The target was a polymerase beta nucleotidyltransferase domain-containing protein from Bacillota.

Target sequence: MGKLETSGIRPIVIKEITEFAKEYGLKEVILFGSRARGDYERASDIDLAVRSGRIDEFTIAVKEETSTLLDFDVIDLEQPLQEKLRDSIQREGVLIYEEV

Starting minibinder sequence: HQRQFEQGMRELRKHFASPDPAVRVAAEEIEAFQEHMNRLYRAGASPGQKAKLQSDAERYARKLRKAGMFALLDIHQRLVFAVQNQ

In silico complex, binder last:
């Protein structure tokens, strides 16, 4: 049982996130927050930390063009982050996509 | 408006039995959102919380319309109205 399987995010949505990540040239997509920890509520947002690429277009695409009605929060790993948040992502983040 | 919310939720839950899996999933996600929104409004949602909820409700509506799920869209809009006017 993988960590993505316990996130409450349907496999088709994971596939859509990956496809948009490739389309918009992202190098890395990491799930964080309650869905990465497994303590999410049904309506909890999908929190993504991403690296590089056309992040604004990716954000619009995942919010508007995926098969879920849930919202996304997308943060840029290449921008300054609170140290606590960066450490949490590194320790507990779940990799969704990494450019080969 | 509590009565309208309860009636809308009952109508929404009939779609849990839809033969279309996409409709079943959407109905469940709408229920979760509407219960969340209702809880926050009853607890005295701040202006910031209301703004976020309104934005989410509008995105739900856009995605339902794009998917052609007009029955669910109608129910969703009526629930939003009921919550906002309680």
């Amino acid at each position: 049982m993988g960590k993505l399987e316990t996130s409450g995010i349907r496999p088709i949505v994971i596939k859509e996130i990956t496809e948009f990540a490739k389309e918009y040239g992202l190098k890395e997509v990491i799930l964080f927050g309650s869905r990465a920890r497994g303590d999410y509520e049904r309506a909890s947002d999908i929190d993504l930390a991403v690296r590089s690429g056309r992040i604004d277009e990716f954000t619009i695409a995942v919010k508007e063009e995926t098969s879920t009605l849930l919202d996304f929060d997308v943060i840029d790993l290449e921008q300054p982050l609170q140290e606590k948040l960066r450490d949490s992502i590194q320790r507990e983040g779940v990799l969704i996509y990494e450019e080969v | 408006h509590q009565r309208q919310f309860e009636q809308g939720m009952r109508e929404l839950r009939k779609h849990f039995a839809s033969p279309d899996p996409a409709v079943r999933v959407a109905a469940e996600e709408i229920e979760a959102f509407q219960e969340h929104m209702n809880r926050l409004y009853r607890a005295g949602a701040s202006p910031g919380q209301k703004a976020k909820l309104q934005s989410d409700a509008e995105r739900y509506a856009r995605k339902l319309r794009k998917a052609g799920m007009f029955a669910l869209l109608d129910i969703h809009q009526r629930l939003v109205f009921a919550v906002q006017n309680q």

Every structure and every verdict on binding below came from prediction, not measurement.

The first variant made two mutations in the binder's second helix, E31D+A32M. In the starting design, the initial baseline, E31 formed a salt bridge with target R42, and A32 rested against target R42 and A43. With these mutations, the target was predicted to be held more weakly. D31 made no steady contact, M32 touched only R42, and binder E28 lost its backbone hydrogen bond to R42. Aspartate may have been too short to reach, or methionine too bulky to let the helix sit close.

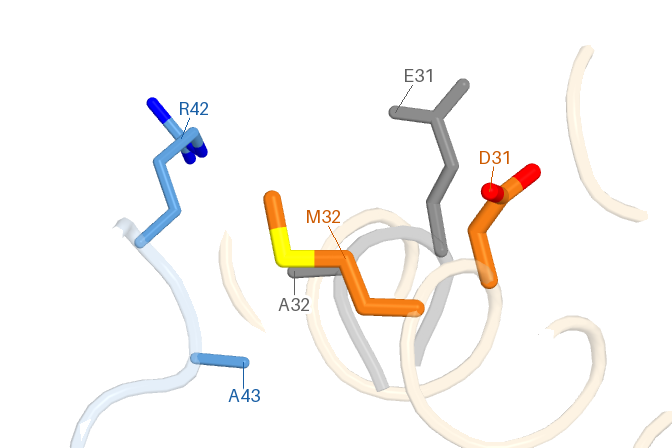
E31D+A32M beside target R42 and A43, with old side chains in gray, new ones in orange and target residues in blue. Dashes in these pictures mark polar contacts in a single prediction; a bond that most other predictions lack is treated as absent in the text.

A32Y+D56R changed the same alanine along with D56, a third-helix residue lying near the like charge of target D71. The baseline was predicted to be by far the better binder. Y32 touched only target A43, while R56 merely grazed target A43, D45 and D71. The E28 hydrogen bond disappeared, as did salt bridges from binder E29 to target R10 and binder K52 to target D71. The ring may have pried the surfaces apart, though R56 could also have disturbed nearby K52.

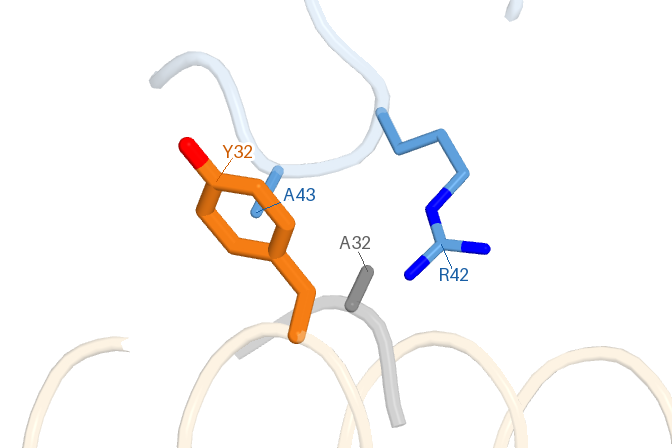
A32Y beside target R42 and A43.

E29M replaced a second-helix glutamate that bridged to target R10, lay against target T68 and L69, and hydrogen-bonded to T68 and the L69 backbone. With this mutation, the modelled association deteriorated sharply. M29 leaned on target L69 and L70, and the binder shifted, bringing its R24 and V25 toward target R42. Methionine could not reproduce the carboxylate's polar bonds, which had probably fixed the helix in place.

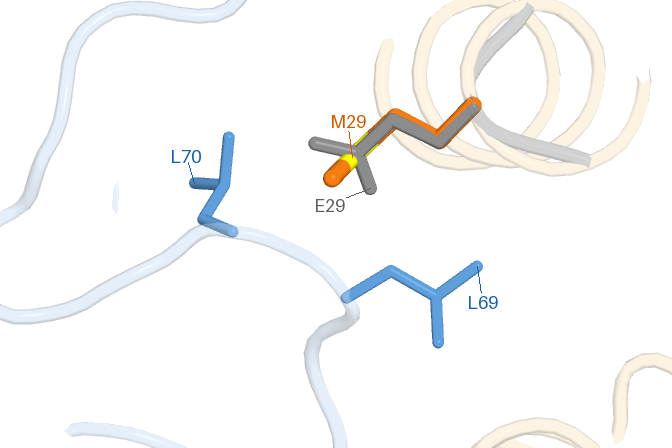
E29M near target L69 and L70, with the old binder overlaid on the new pose.

D74S altered a residue in the binder's fourth helix that had no steady contact with the target. It probably made no difference to binding, as predicted. The serine likewise found no partner, consistent with a position outside the interface, and the mutation was not kept.

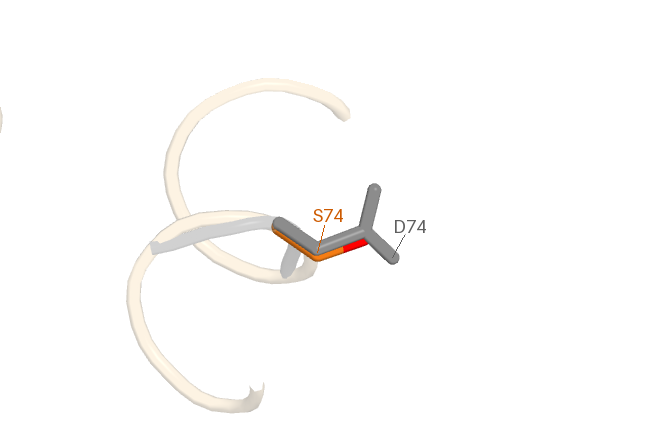
D74S, with no target residue close enough to be drawn.

V25T+H76F changed a second-helix valine that lay against target R10 and a fourth-helix histidine with no lasting target contact. This variant's predicted affinity was higher than the baseline's, and both mutations were carried forward. T25 still lay against R10, and F76 remained out of contact, so the contacts did not explain the gain. Threonine might have suited the charged surroundings, or phenylalanine might have steadied the binder's fold, but neither could be credited alone.

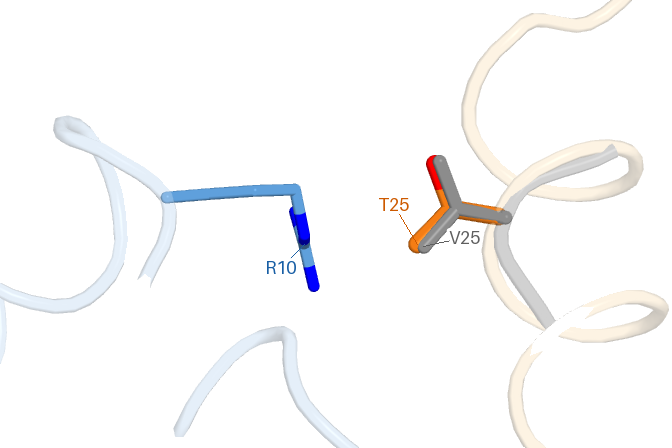
V25T beside target R10.

I30Q+R59P involved both contacting helices. Binder I30 touched target L69, while R59 lay against target K63 and D71, formed a salt bridge with D71 and hydrogen-bonded to the backbone of target L69 and L70. Had the pair been adopted, the expected hold on the target would have been far weaker. The binder could not be placed with confidence, so no new contacts could be read. Proline lacks arginine's reach and charge and tends to break helices, making it a plausible cause, although glutamine also replaced a hydrophobic neighbor of L69.

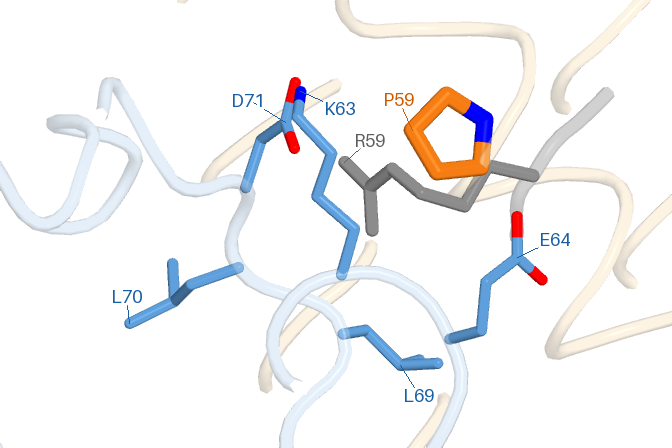
R59P with target K63, E64, L69, L70 and D71.

E29W put tryptophan in place of the glutamate linking target R10, T68 and L69. In the prediction, the baseline remained the better binder by a wide margin. No reliable arrangement of the complex emerged. The large ring presumably could neither fit the glutamate's space nor replace its bonds.

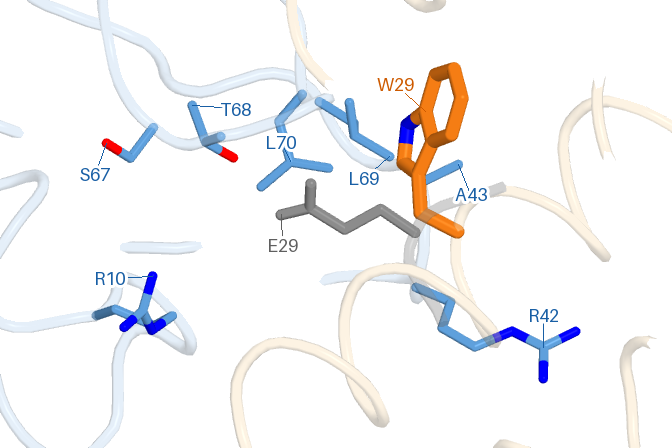
E29W amid target R10, R42, A43 and S67 through L70.

Y60I exchanged a third-helix tyrosine that rested on target L69. With it, the computed association improved greatly, and Y60I joined V25T and H76F in the baseline. I60 rested on the same leucine, so no new partner accounted for the gain. A compact aliphatic side chain may simply have fitted against L69 better than a long aromatic one with a polar tip.

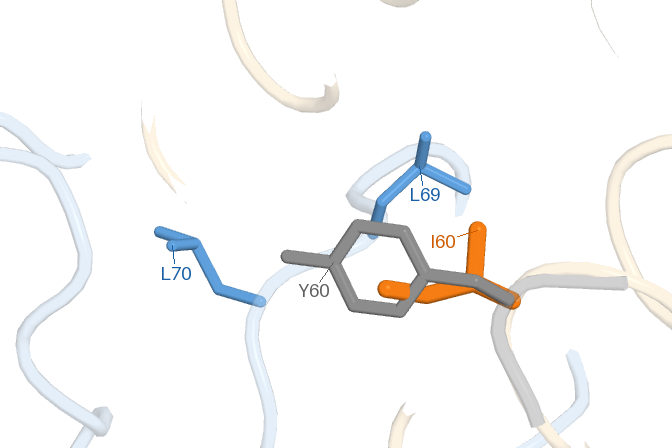
Y60I beside target L69 and L70.

E29Y placed tyrosine where the binder's glutamate bonded to target R10, T68 and the L69 backbone. Judging by the prediction, it probably impaired binding severely. Y29 lay against target A43, L69 and L70 but made none of the former polar bonds. Binder T25 also lost target R10, I30 lost L69, and E28 lost its hydrogen bond to R42. Added packing apparently could not compensate for the missing carboxylate.

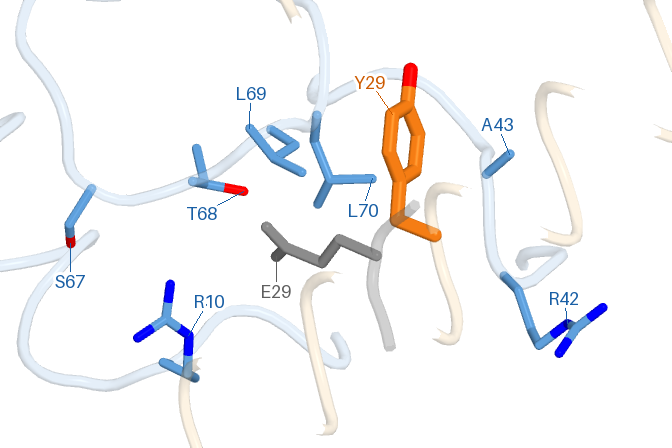
E29Y amid target R10, R42, A43 and S67 through L70.

E31P+A32G changed the glutamate paired with target R42 and the alanine nestled against target R42 and A43. The variant's modelled affinity seemed lower than the baseline's. Both new residues only brushed the old partners, and other contacts rearranged: binder A26 met target L69, and binder E28 traded its bond to R42 for a salt bridge with target R10. Proline and glycine both tend to destabilize helices, which may have compounded the loss of direct contacts.

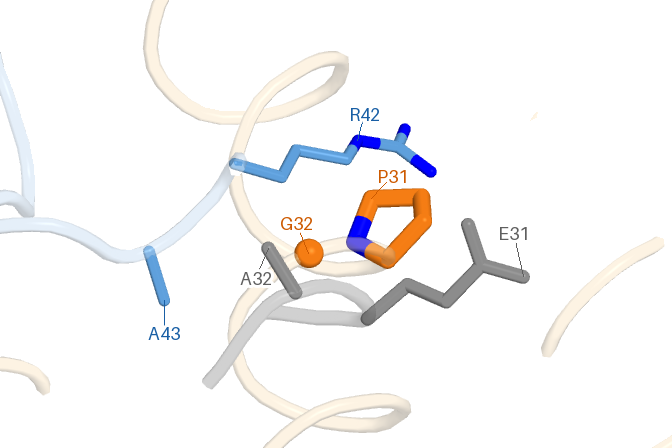
E31P+A32G beside target R42 and A43.

T25E+E29I moved a negative charge one turn along the second helix. T25 had touched target R10, while E29 had bonded to R10, T68 and L69. With the pair in place, the target was predicted to be held much more weakly. E25 did form a salt bridge with R10, but I29 offered only packing against target L69 and L70, and binder A32 and H36 lost target A43. Pairing with R10 from elsewhere was seemingly not enough, suggesting that E29's hydrogen bonds and exact placement mattered too.

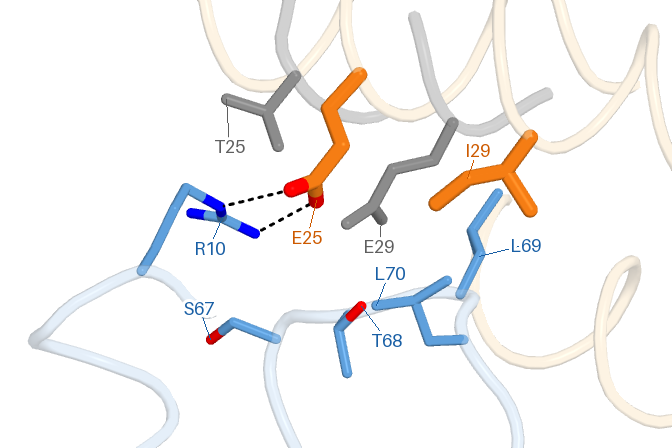
T25E+E29I with target R10 and S67 through L70.

T25V+I60Y restored two starting residues at the positions touching target R10 and L69, leaving H76F in place. The baseline was computed to be much the better binder. V25 and Y60 kept those partners, and the tyrosine even added a hydrogen bond to the L69 backbone, so an extra bond was no guarantee of improvement. The result agreed with the earlier gain from Y60I alone, though it could not reveal position 25's share.

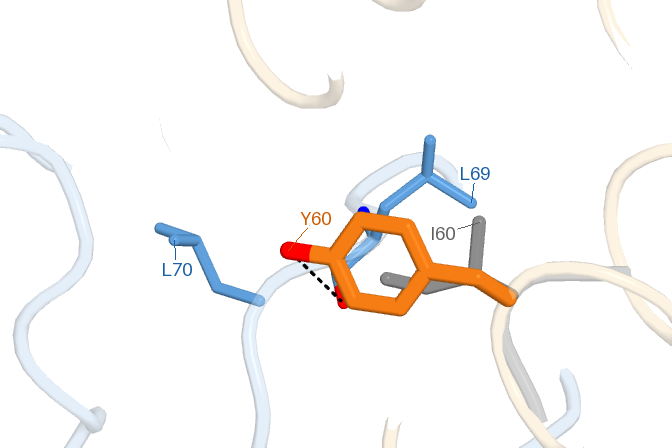
I60Y beside target L69 and L70.

E35R+R59Y altered a second-helix glutamate that bridged to target R42 and the arginine that engaged target D71 and the backbone of L69 and L70. With these mutations, the predicted association deteriorated greatly. R35 had no steady partner. Y59 still lay against the target and hydrogen-bonded to its backbone at K63 and L70, but neither it nor binder K52 bridged to D71. Losing charge pairs on both helices was a likely cause, although the mutations' effects could not be separated.

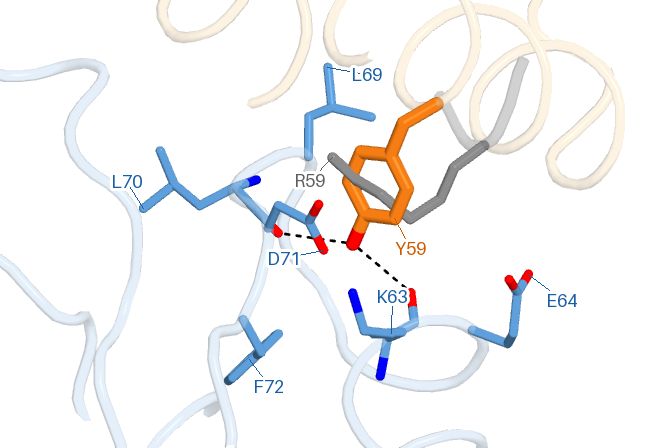
R59Y with target K63, E64 and L69 through F72.

E31V+A32R again changed the binder residues that bridged to target R42 and sat against R42 and A43. The pair probably impaired binding, according to the prediction. V31 made no lasting contact, R32 put a positive charge against R42, and binder E28 and E35 both lost their bonds to that arginine. Repulsion may have spoiled a patch that had been complementary in charge.

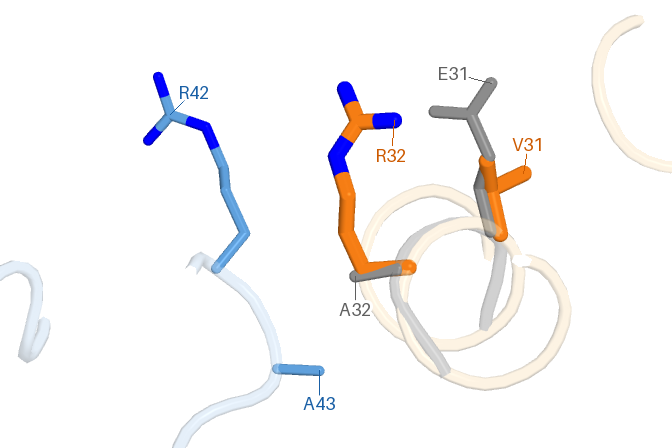
E31V+A32R beside target R42 and A43.

K52R+K63I replaced two lysines in the binder's third helix. K52 bridged to target D45 and D71 in this baseline. Binder K63 lay against target E64 and L69 and hydrogen-bonded to target T66 and the backbone of target K63, T66 and T68. The variant's expected affinity was lower than the baseline's. R52 kept both bridges and added one to target D73, whereas I63 kept the packing but none of the hydrogen bonds. Their loss probably outweighed any benefit of the extra bridge, though neither mutation was tried alone.

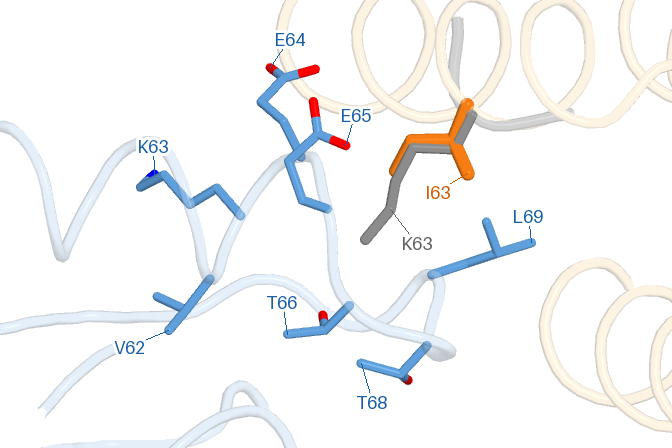
Binder K63I with target V62 through T66, T68 and L69.

Q49E+K66R changed two more third-helix residues: Q49, which had no steady target contact, and K66, which bridged to target E65. Had they been adopted, the target would have been held about equally tightly, by prediction. E49 found no partner, while R66 switched to target E64, forming a salt bridge and a hydrogen bond to its backbone. One acidic neighbor seemed to serve as well as the other, and the baseline stayed unchanged.

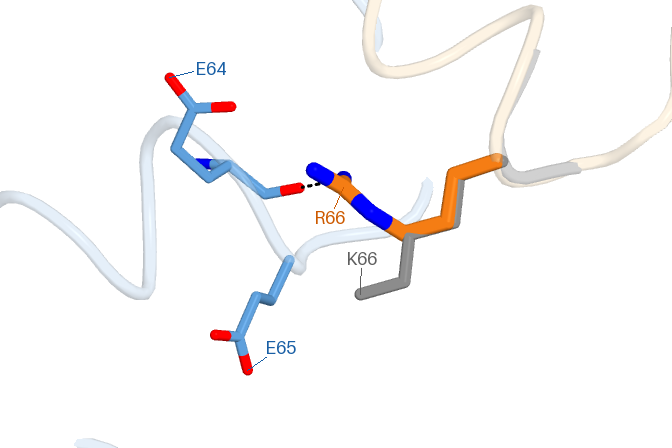
K66R beside target E64 and E65.

The best design overall carried V25T+Y60I+H76F. Its interface was modelled with confidence, and it was predicted to bind far better than the starting design.

Final sequence: HQRQFEQGMRELRKHFASPDPAVRTAAEEIEAFQEHMNRLYRAGASPGQKAKLQSDAERIARKLRKAGMFALLDIFQRLVFAVQNQ

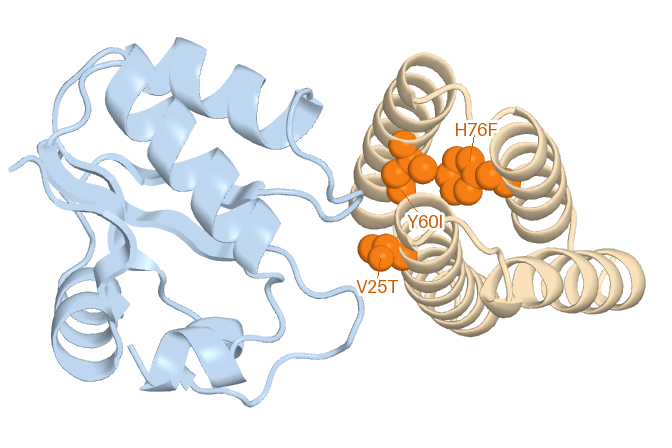
The final complex, with the target in pale blue, the binder in pale orange and the side chains that differ from the start as orange spheres.

The predictions favored a binder that met target L69 with hydrophobic side chains and flanked them with matching charges. Isoleucines at binder positions 30 and 60 supplied that packing, with isoleucine strongly preferred to tyrosine at 60. On the second helix, the favored pattern was glutamate at 29 to link target R10, T68 and L69, glutamates at 31 and 35 for target R42, and a small alanine at 32. On the third, it was arginine at 59 and lysine at 63 to bond with the target's backbone, with positive residues at 52, 62 and 66 facing target D45, D71, E64 and E65. Of these positions, only 29 and 60 were mutated singly, so the other preferences were less certain, and binder T25 and F76 were supported only as a pair.

The predictions disfavored hydrophobic or aromatic replacements for binder E29, along with variants that put bulk at 32, positive charge beside target R42, or proline or glycine in the contacting helices, or that gave up the basic side chains at 59 and 63. They rewarded keeping this polar network intact while refining the fit against target L69.